The binder covers a mixed surface on the phosphatase NudJ, from Gammaproteobacteria: a stretch of strands and an acidic loop, adjoining two helices that present nonpolar side chains flanked by charges. The effects described here, structures and outcomes alike, are computed predictions and may not reflect real binding.

The target sequence is: MIATIAQDSPRWRPNATVAAVIADGDRFLLVEESDPSTGATVFNQPAGHLEPGEGLIAAVEREVLEETRWHCHVSNYLGVALYTGGNGVTYLRHTFVATALTHDPTKALDPSIIAVHWFSLDEIRHRSQQLRSPLVYKAIEQFIKGQWAPLSLVVDL

The starting design, a 94-residue minibinder, is: SGDLIRRVEEAMERLARTAERLREAADSGDPEAIAEIARELDEAEREHGELVADLEEAIARGEAEELKNTAISLAIFRNNVGNMRLRIRLLAEN

The two are predicted to dock like this:
């Protein structure tokens, strides 16, 4: 019998991302970005990958600032969604509720961002074909229904 | 400034109770309760305007650092009022 000493196989892992639902009255902060695969304009919450050594709340604050120039306050955890895109990549997206506080127009906007918008729900519905993924509208629905958790649910050791 | 902090905390607590009542009214389909909540939101918006004006006056007196958490609370308050109004509108569309 030949004993095989197996090297650990690479574990499959999703891409961990964060996003923020940011409302001001009845309007929502969305970013306009170019889809690199099609060149089409799409709309998304401010969102991005978790970086090494970064806490989840800090990641949300950083992505919102980089993509919209807003400093924000994260107040709640909206939830986690699992989504596999057309590229075959699976995202584990943690969405938070945040409030935009101050705008810093002196910072350069992330070059991937075409524009930043405060859209009403009606404006979002009219653009449903241009939303980056089903998660964009789903997160807004969850926010409107009050389906969020206290931020204490998120442990960042 | 302690008076303003307390007033904002009390306003946040009242709004939280209103939000609970809206969730209950939406579940039961009680249109009279929803209409009463809509009127409470009108008063909440007026109260928000008064608290913001008092906050701005206090900041002009140099109390900005002392009131930074209060300013955050008022932004959250406005946001919650807007969310409840949107919820009410969506209920009426069904």
């Amino acid at each position: 019998m030949i004993a095989t000493i197996a090297q650990d196989s690479p574990r499959w892992r999703p891409n961990a991302t964060v996003a923020a639902v940011i409302a001001d009255g009845d309007r929502f902060l969305l970013v306009e970005e170019s889809d690199p695969s099609t060149g089409a304009t799409v709309f998304n919450q401010p969102a991005g990958h978790l970086e090494p050594g970064e806490g989840l709340i800090a990641a949300v604050e950083r992505e919102v600032l980089e993509e919209t120039r807003w400093h924000c306050h994260v107040s709640n955890y909206l939830g986690v969604a699992l989504y596999t895109g057309g590229n075959g990549v699976t995202y584990l997206r943690h969405t938070f509720v945040a409030t935009a506080l101050t705008h810093d127009p002196t910072k350069a906007l992330d070059p991937s961002i075409i524009a930043v918008h405060w859209f009403s729900l009606d404006e979002i519905r009219h653009r449903s074909q241009q939303l980056r993924s089903p998660l964009v509208y789903k997160a807004i629905e969850q926010f409107i229904k009050g389906q969020w958790a206290p931020l204490s649910l998120v442990v960042d050791l | 400034s302690g008076d303003l902090i307390r007033r904002v905390e009390e306003a946040m607590e009242r709004l939280a109770r209103t939000a609970e009542r809206l969730r209950e009214a939406a579940d039961s389909g009680d249109p009279e309760a929803i209409a009463e909540i809509a009127r409470e939101l009108d008063e909440a918006e007026r109260e928000h305007g008064e608290l913001v004006a008092d906050l701005e006056e206090a900041i002009a007196r140099g109390e900005a650092e002392e009131l930074k958490n209060t300013a955050i609370s008022l932004a959250i308050f406005r946001n919650n009022v807007g969310n409840m109004r949107l919820r009410i509108r969506l209920l009426a569309e069904n």

The binder meets this surface with its third helix. Its Ile72 rests on target His73 and Leu101, while Arg78 and Asn79 engage the target around Ala23 and Asp24. Binder Asn83, Leu86 and Leu90 gather around target Ile144, and Arg89 and Glu93 form salt bridges with target Asp122 and Arg125. Each round swaps binder residues in the parent, the best design so far, and is judged against it.

## Round 1: positions 83 and 87

p.Asn83Ile + p.Arg87Met — predicted call: no real difference. Ile83 lies against target Phe143 and Ile144 as the asparagine does, and Met87, like the arginine, only grazes target Ile144 and Lys145. The greasier pair finds no new partners, and the starting design remains the parent.

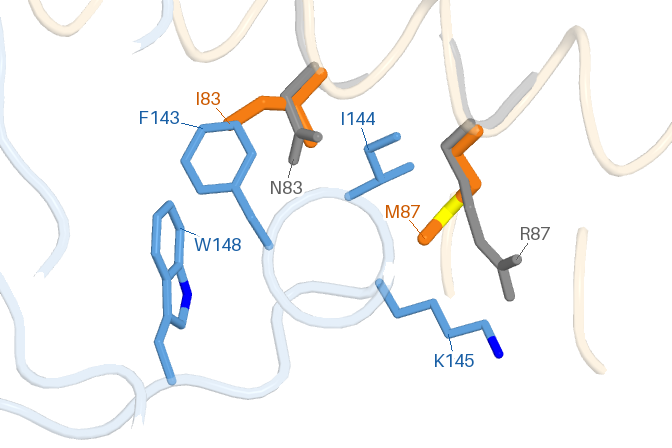
p.Asn83Ile + p.Arg87Met near target Phe143, Ile144 and Lys145, with old side chains in gray, new ones in orange and target residues in blue. These views use one predicted model apiece and draw its polar contacts as dashes; a bond that most other predictions lack is treated as absent in the text.

## Round 2: positions 87 and 89

If p.Arg87Ala + p.Arg89Tyr is introduced, the predicted verdict for binding is severe impairment. The variant cannot be placed reliably on the target. Tyrosine cannot reproduce the salt bridge from Arg89 to target Asp122, a plausible cost, though shortening residue 87 may also contribute. Neither swap is kept.

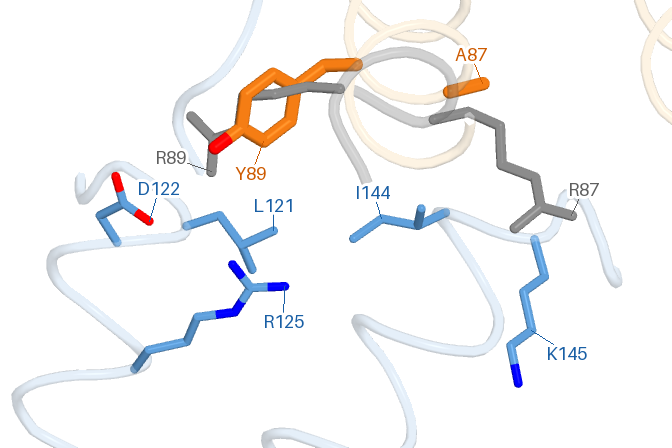
p.Arg87Ala + p.Arg89Tyr, with target Asp122, Arg125, Ile144 and Lys145.

## Round 3: positions 87 and 93

Modelled affinity after p.Arg87Lys + p.Glu93Arg stands far below that of the parent. No dependable binding mode emerges. Lysine preserves the charge at 87, but arginine at 93 would face target Arg125 with a like charge where the parent has a salt bridge. That reversal is the likelier culprit, and both swaps are dropped.

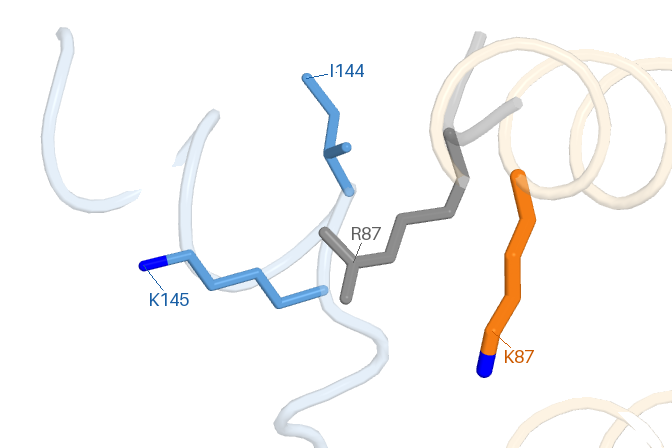
p.Arg87Lys beside target Ile144 and Lys145.

## Round 4: position 87

p.Arg87Met is expected to weaken binding. The docking becomes uncertain, which the faint contacts of Arg87 with target Ile144 and Lys145 do not explain. Since the same swap is neutral alongside Ile83 in round 1, its effect appears to depend on that neighbour. Arg87 stays.

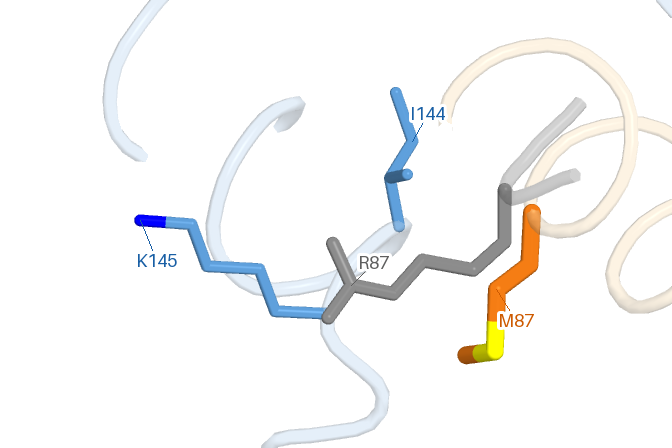
p.Arg87Met beside target Ile144 and Lys145.

## Round 5: positions 83 and 87

Computed binding affinity following p.Asn83Glu + p.Arg87Ala turns out much lower. The binder has no well-defined position. Asn83 sits on target Phe143 and Ile144, near the end of a helix, where exposed backbone carbonyls may disfavor a carboxylate. The alanine could share the blame, and the parent is unchanged.

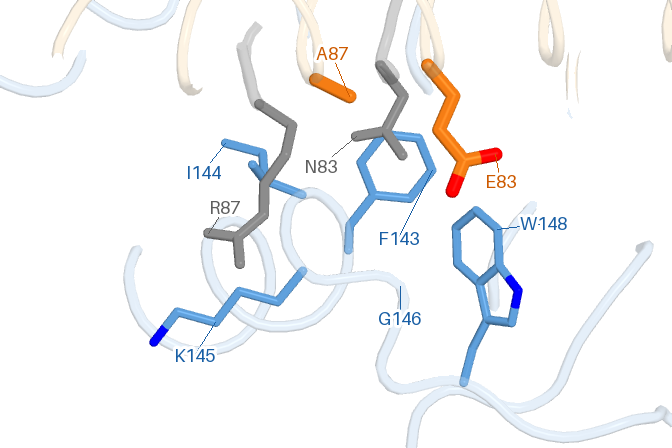
p.Asn83Glu + p.Arg87Ala, with target Phe143, Ile144, Lys145 and Trp148.

## Round 6: position 80

p.Asn80Gln — predicted call: better. Neither residue makes a lasting contact with the target, so the interface offers no direct explanation. Glutamine generally suits a helix better than asparagine and may steady the binding helix. Gln80 is carried forward.

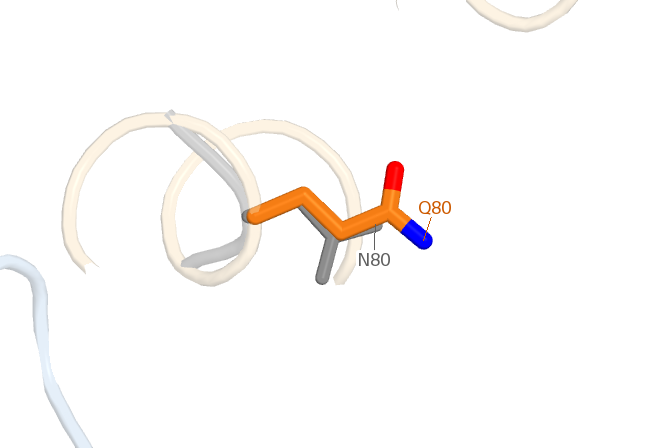
p.Asn80Gln, with no target residue close enough to be drawn.

## Round 7: position 76

If p.Ile76Arg is introduced, the modelled verdict for binding is improvement. The isoleucine brushes target His73 and Thr99, whereas the arginine brushes target Ser75, Asn76 and Thr99. A long polar side chain may suit this polar rim better, although such light contacts are thin evidence. Arg76 joins Gln80 in the parent.

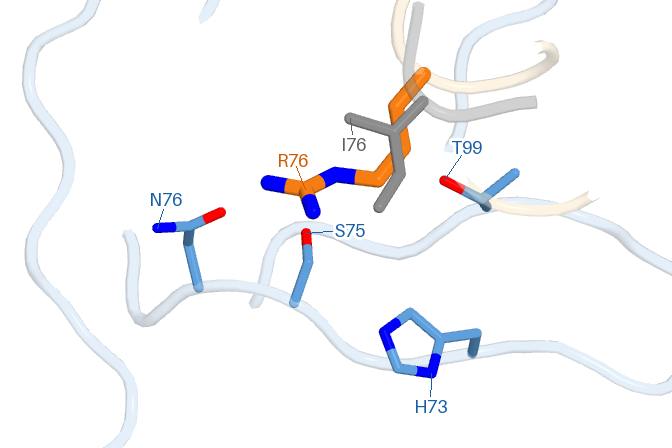
p.Ile76Arg near target His73, Ser75, Asn76 and Thr99.

## Round 8: position 83

Predicted affinity after p.Asn83Leu stands below that of the parent. In the current parent, Asn83 both packs against target Phe143 and Ile144 and hydrogen-bonds to the Phe143 backbone. Leucine keeps the packing and reaches target Trp148, but cannot make the bond. The extra nonpolar contact apparently fails to repay that loss, so Asn83 is retained.

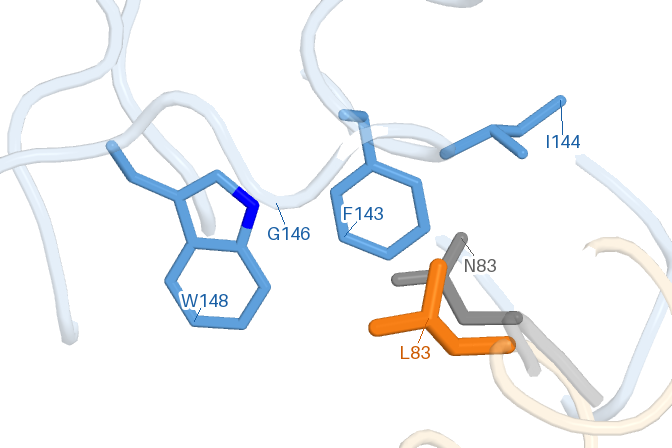
p.Asn83Leu against target Phe143, Ile144 and Trp148.

## Round 9: position 72

p.Ile72Gln is expected to weaken binding sharply. The prediction no longer settles on a bound arrangement. Ile72 covers target His73 and Leu101 at one end of the interface, and a flexible amide is probably a poor substitute for its compact hydrocarbon. The swap is discarded.

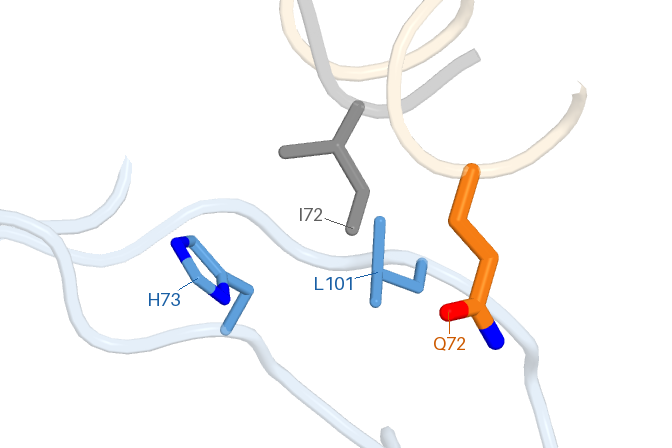
p.Ile72Gln with target His73 and Leu101.

## Round 10: position 79

Modelled binding affinity following p.Asn79Asp turns out far lower. The parent's Asn79 hydrogen-bonds to the backbone of target Ala23 and Gly25. Aspartate keeps the Gly25 bond and the packing on Ala23, but loses the Ala23 bond and brings a negative charge close to target Asp24. Binder Arg78 also slips off Gly25. With shape nearly constant, repulsion and the missing amide donor are the likely causes. Asn79 stays.

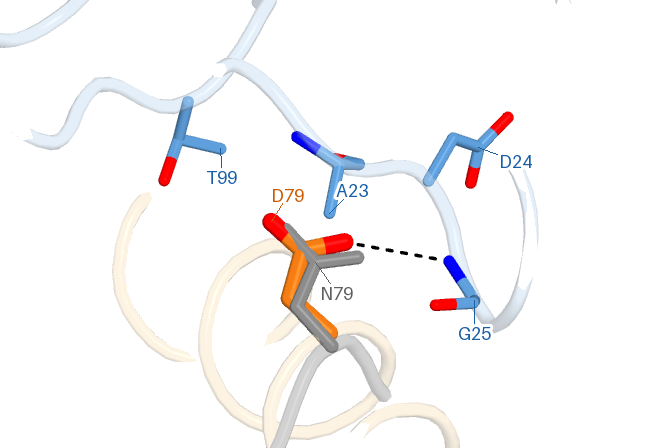
p.Asn79Asp beside target Ala23, Asp24 and Gly25.

## Round 11: positions 78 and 83

p.Arg78Glu + p.Asn83Asp — predicted call: much worse. No credible complex is obtained. Glu78 would turn a salt bridge with target Asp24 into repulsion, while Asp83 lacks the amide that bonds to the target's Phe143 backbone. Either could account for the result, and neither is adopted.

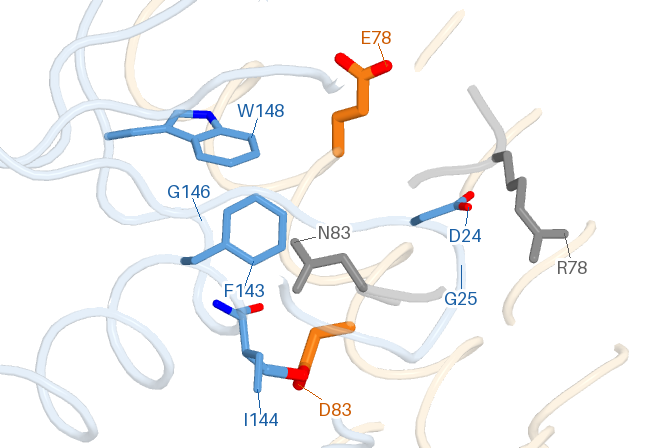
p.Arg78Glu + p.Asn83Asp, with target Asp24, Gly25, Phe143 and Ile144.

## Round 12: position 86

If p.Leu86Lys is introduced, the computed verdict for binding is heavy impairment. The binder's placement becomes unreliable. Leu86 nestles among target Asp26, Phe28, Leu121 and Ile144. Despite the nearby aspartate, the site is mostly nonpolar, and burying a charge there is probably costly. The parent keeps its leucine.

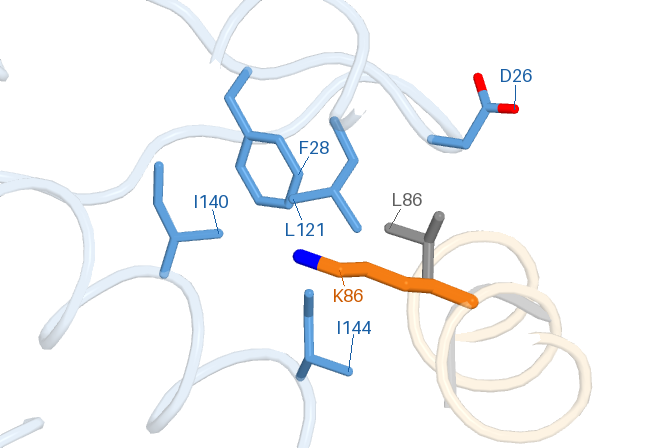
p.Leu86Lys, laid onto the earlier design's pose, among target Asp26, Phe28, Leu121 and Ile144.

## Round 13: position 93

Predicted affinity after p.Glu93Met stands far below that of the parent. The variant finds no convincing seat on the target. Methionine has similar reach to glutamate but cannot form the salt bridge with target Arg125. Read with round 3, this suggests that the negative charge itself matters. Glu93 remains.

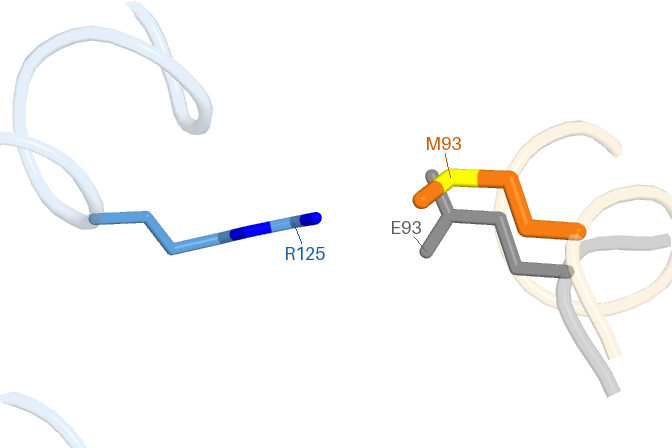
p.Glu93Met with target Arg125.

## Round 14: positions 78 and 87

p.Arg78Gly + p.Arg87Val is expected to weaken binding greatly. The bound geometry is left in doubt. Glycine forfeits the salt bridge to target Asp24 and the contact with Gly25, and may loosen the helix. Valine may fall short of target Ile144, on which Arg87 rests in this parent. The two effects cannot be separated, and both swaps are set aside.

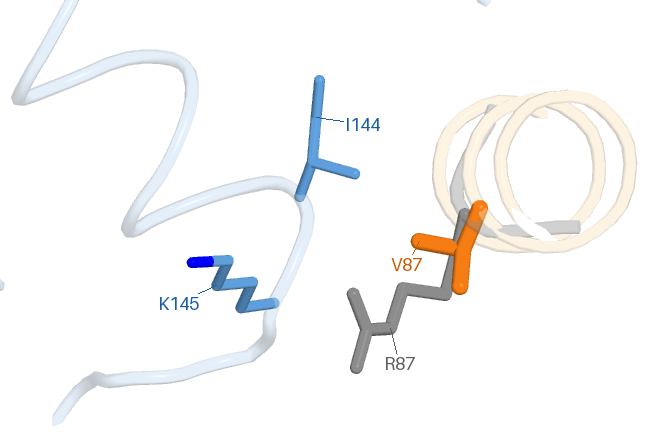
p.Arg87Val, laid onto the earlier design's pose, near target Ile144 and Lys145.

## Round 15: positions 83 and 87

Computed binding affinity following p.Asn83Arg + p.Arg87Trp turns out much higher. Arg83 keeps the packing on target Phe143 and Ile144, adds Trp148, and hydrogen-bonds to the backbone of Ile144 instead of Phe143. Trp87 spreads across target Ile144 and Lys145, and binder Gln80 now meets target Trp148.

Arginine seems to combine the reach of leucine in round 8 with the hydrogen bonding of asparagine, while tryptophan supplies a broad face. Neither is tested alone, so the credit belongs to the pair, which enters the parent.

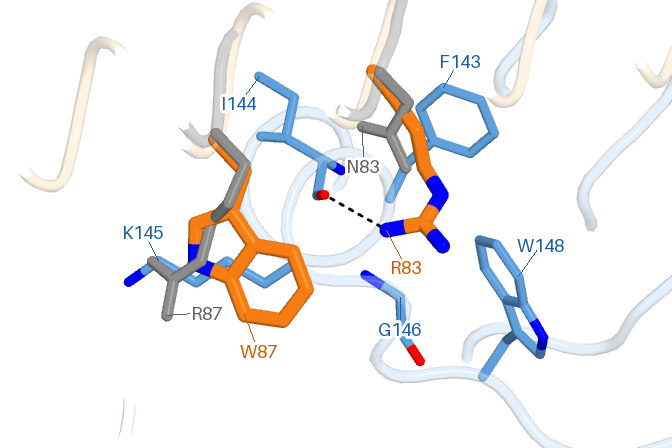
p.Asn83Arg + p.Arg87Trp against target Phe143, Ile144, Lys145 and Trp148.

## Round 16: positions 75 and 83

p.Ala75Val + p.Arg83Glu — predicted call: far worse. Val75 presses on target Thr99, which alanine only skims. Glu83 still touches target Phe143 and Trp148 but loses both the packing and the hydrogen bond with Ile144, and binder Gln80 parts from Trp148. These losses point toward the glutamate, although the valine is not cleared. The parent stands.

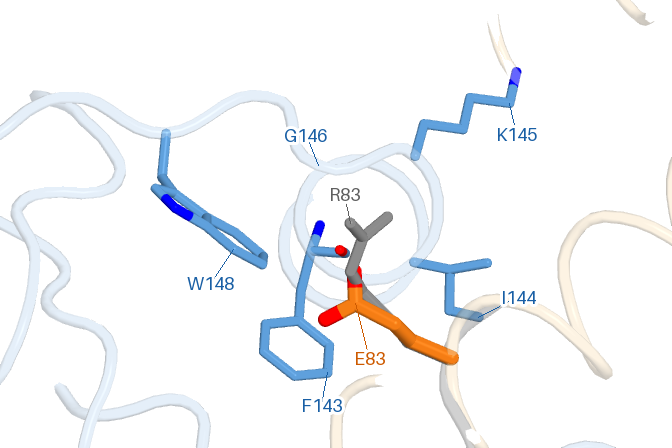
p.Arg83Glu with target Phe143, Ile144 and Trp148.

## The resulting design

The best design overall comes from round 15 and carries p.Ile76Arg + p.Asn80Gln + p.Asn83Arg + p.Arg87Trp. It is predicted to bind far better than the starting design, with a confidently modelled interface.

Its sequence is: SGDLIRRVEEAMERLARTAERLREAADSGDPEAIAEIARELDEAEREHGELVADLEEAIARGEAEELKNTAISLARFRNQVGRMRLWIRLLAEN

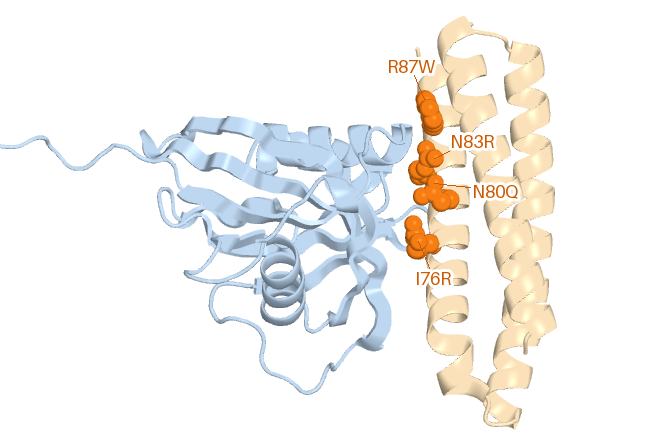
The whole final complex, with the target in pale blue, the binder in pale orange and the side chains that differ from the start as orange spheres.

## What this target asks of a binder

The predictions favor a helix with nonpolar side chains at 72, over target His73 and Leu101, and at 86, against target Phe28, Leu121 and Ile144. Leu90 adds to that packing but is untested. At the end of the target helix bearing Phe143 and Ile144, they favor a long hydrogen-bond donor at 83 together with a large aromatic at 87, here arginine and tryptophan. Glutamine at 80 and arginine at 76 each help, for less certain reasons.

The favored polar pattern is a neutral amide at 79 for the backbone of target Ala23 and Gly25, and an acid at 93 for target Arg125. Positive charges at 78 and 89, facing target Asp24 and Asp122, also look worth keeping, though they are altered only in double swaps.

The predictions argue against a polar residue at 72, a charge at 86, an acid at 79 and loss of the acid at 93. Every variant with an acid at 83 or a small residue at 87 also fares poorly, always in company with a second swap. Added nonpolar contact appears to be a poor trade when it costs a hydrogen bond to the target's backbone.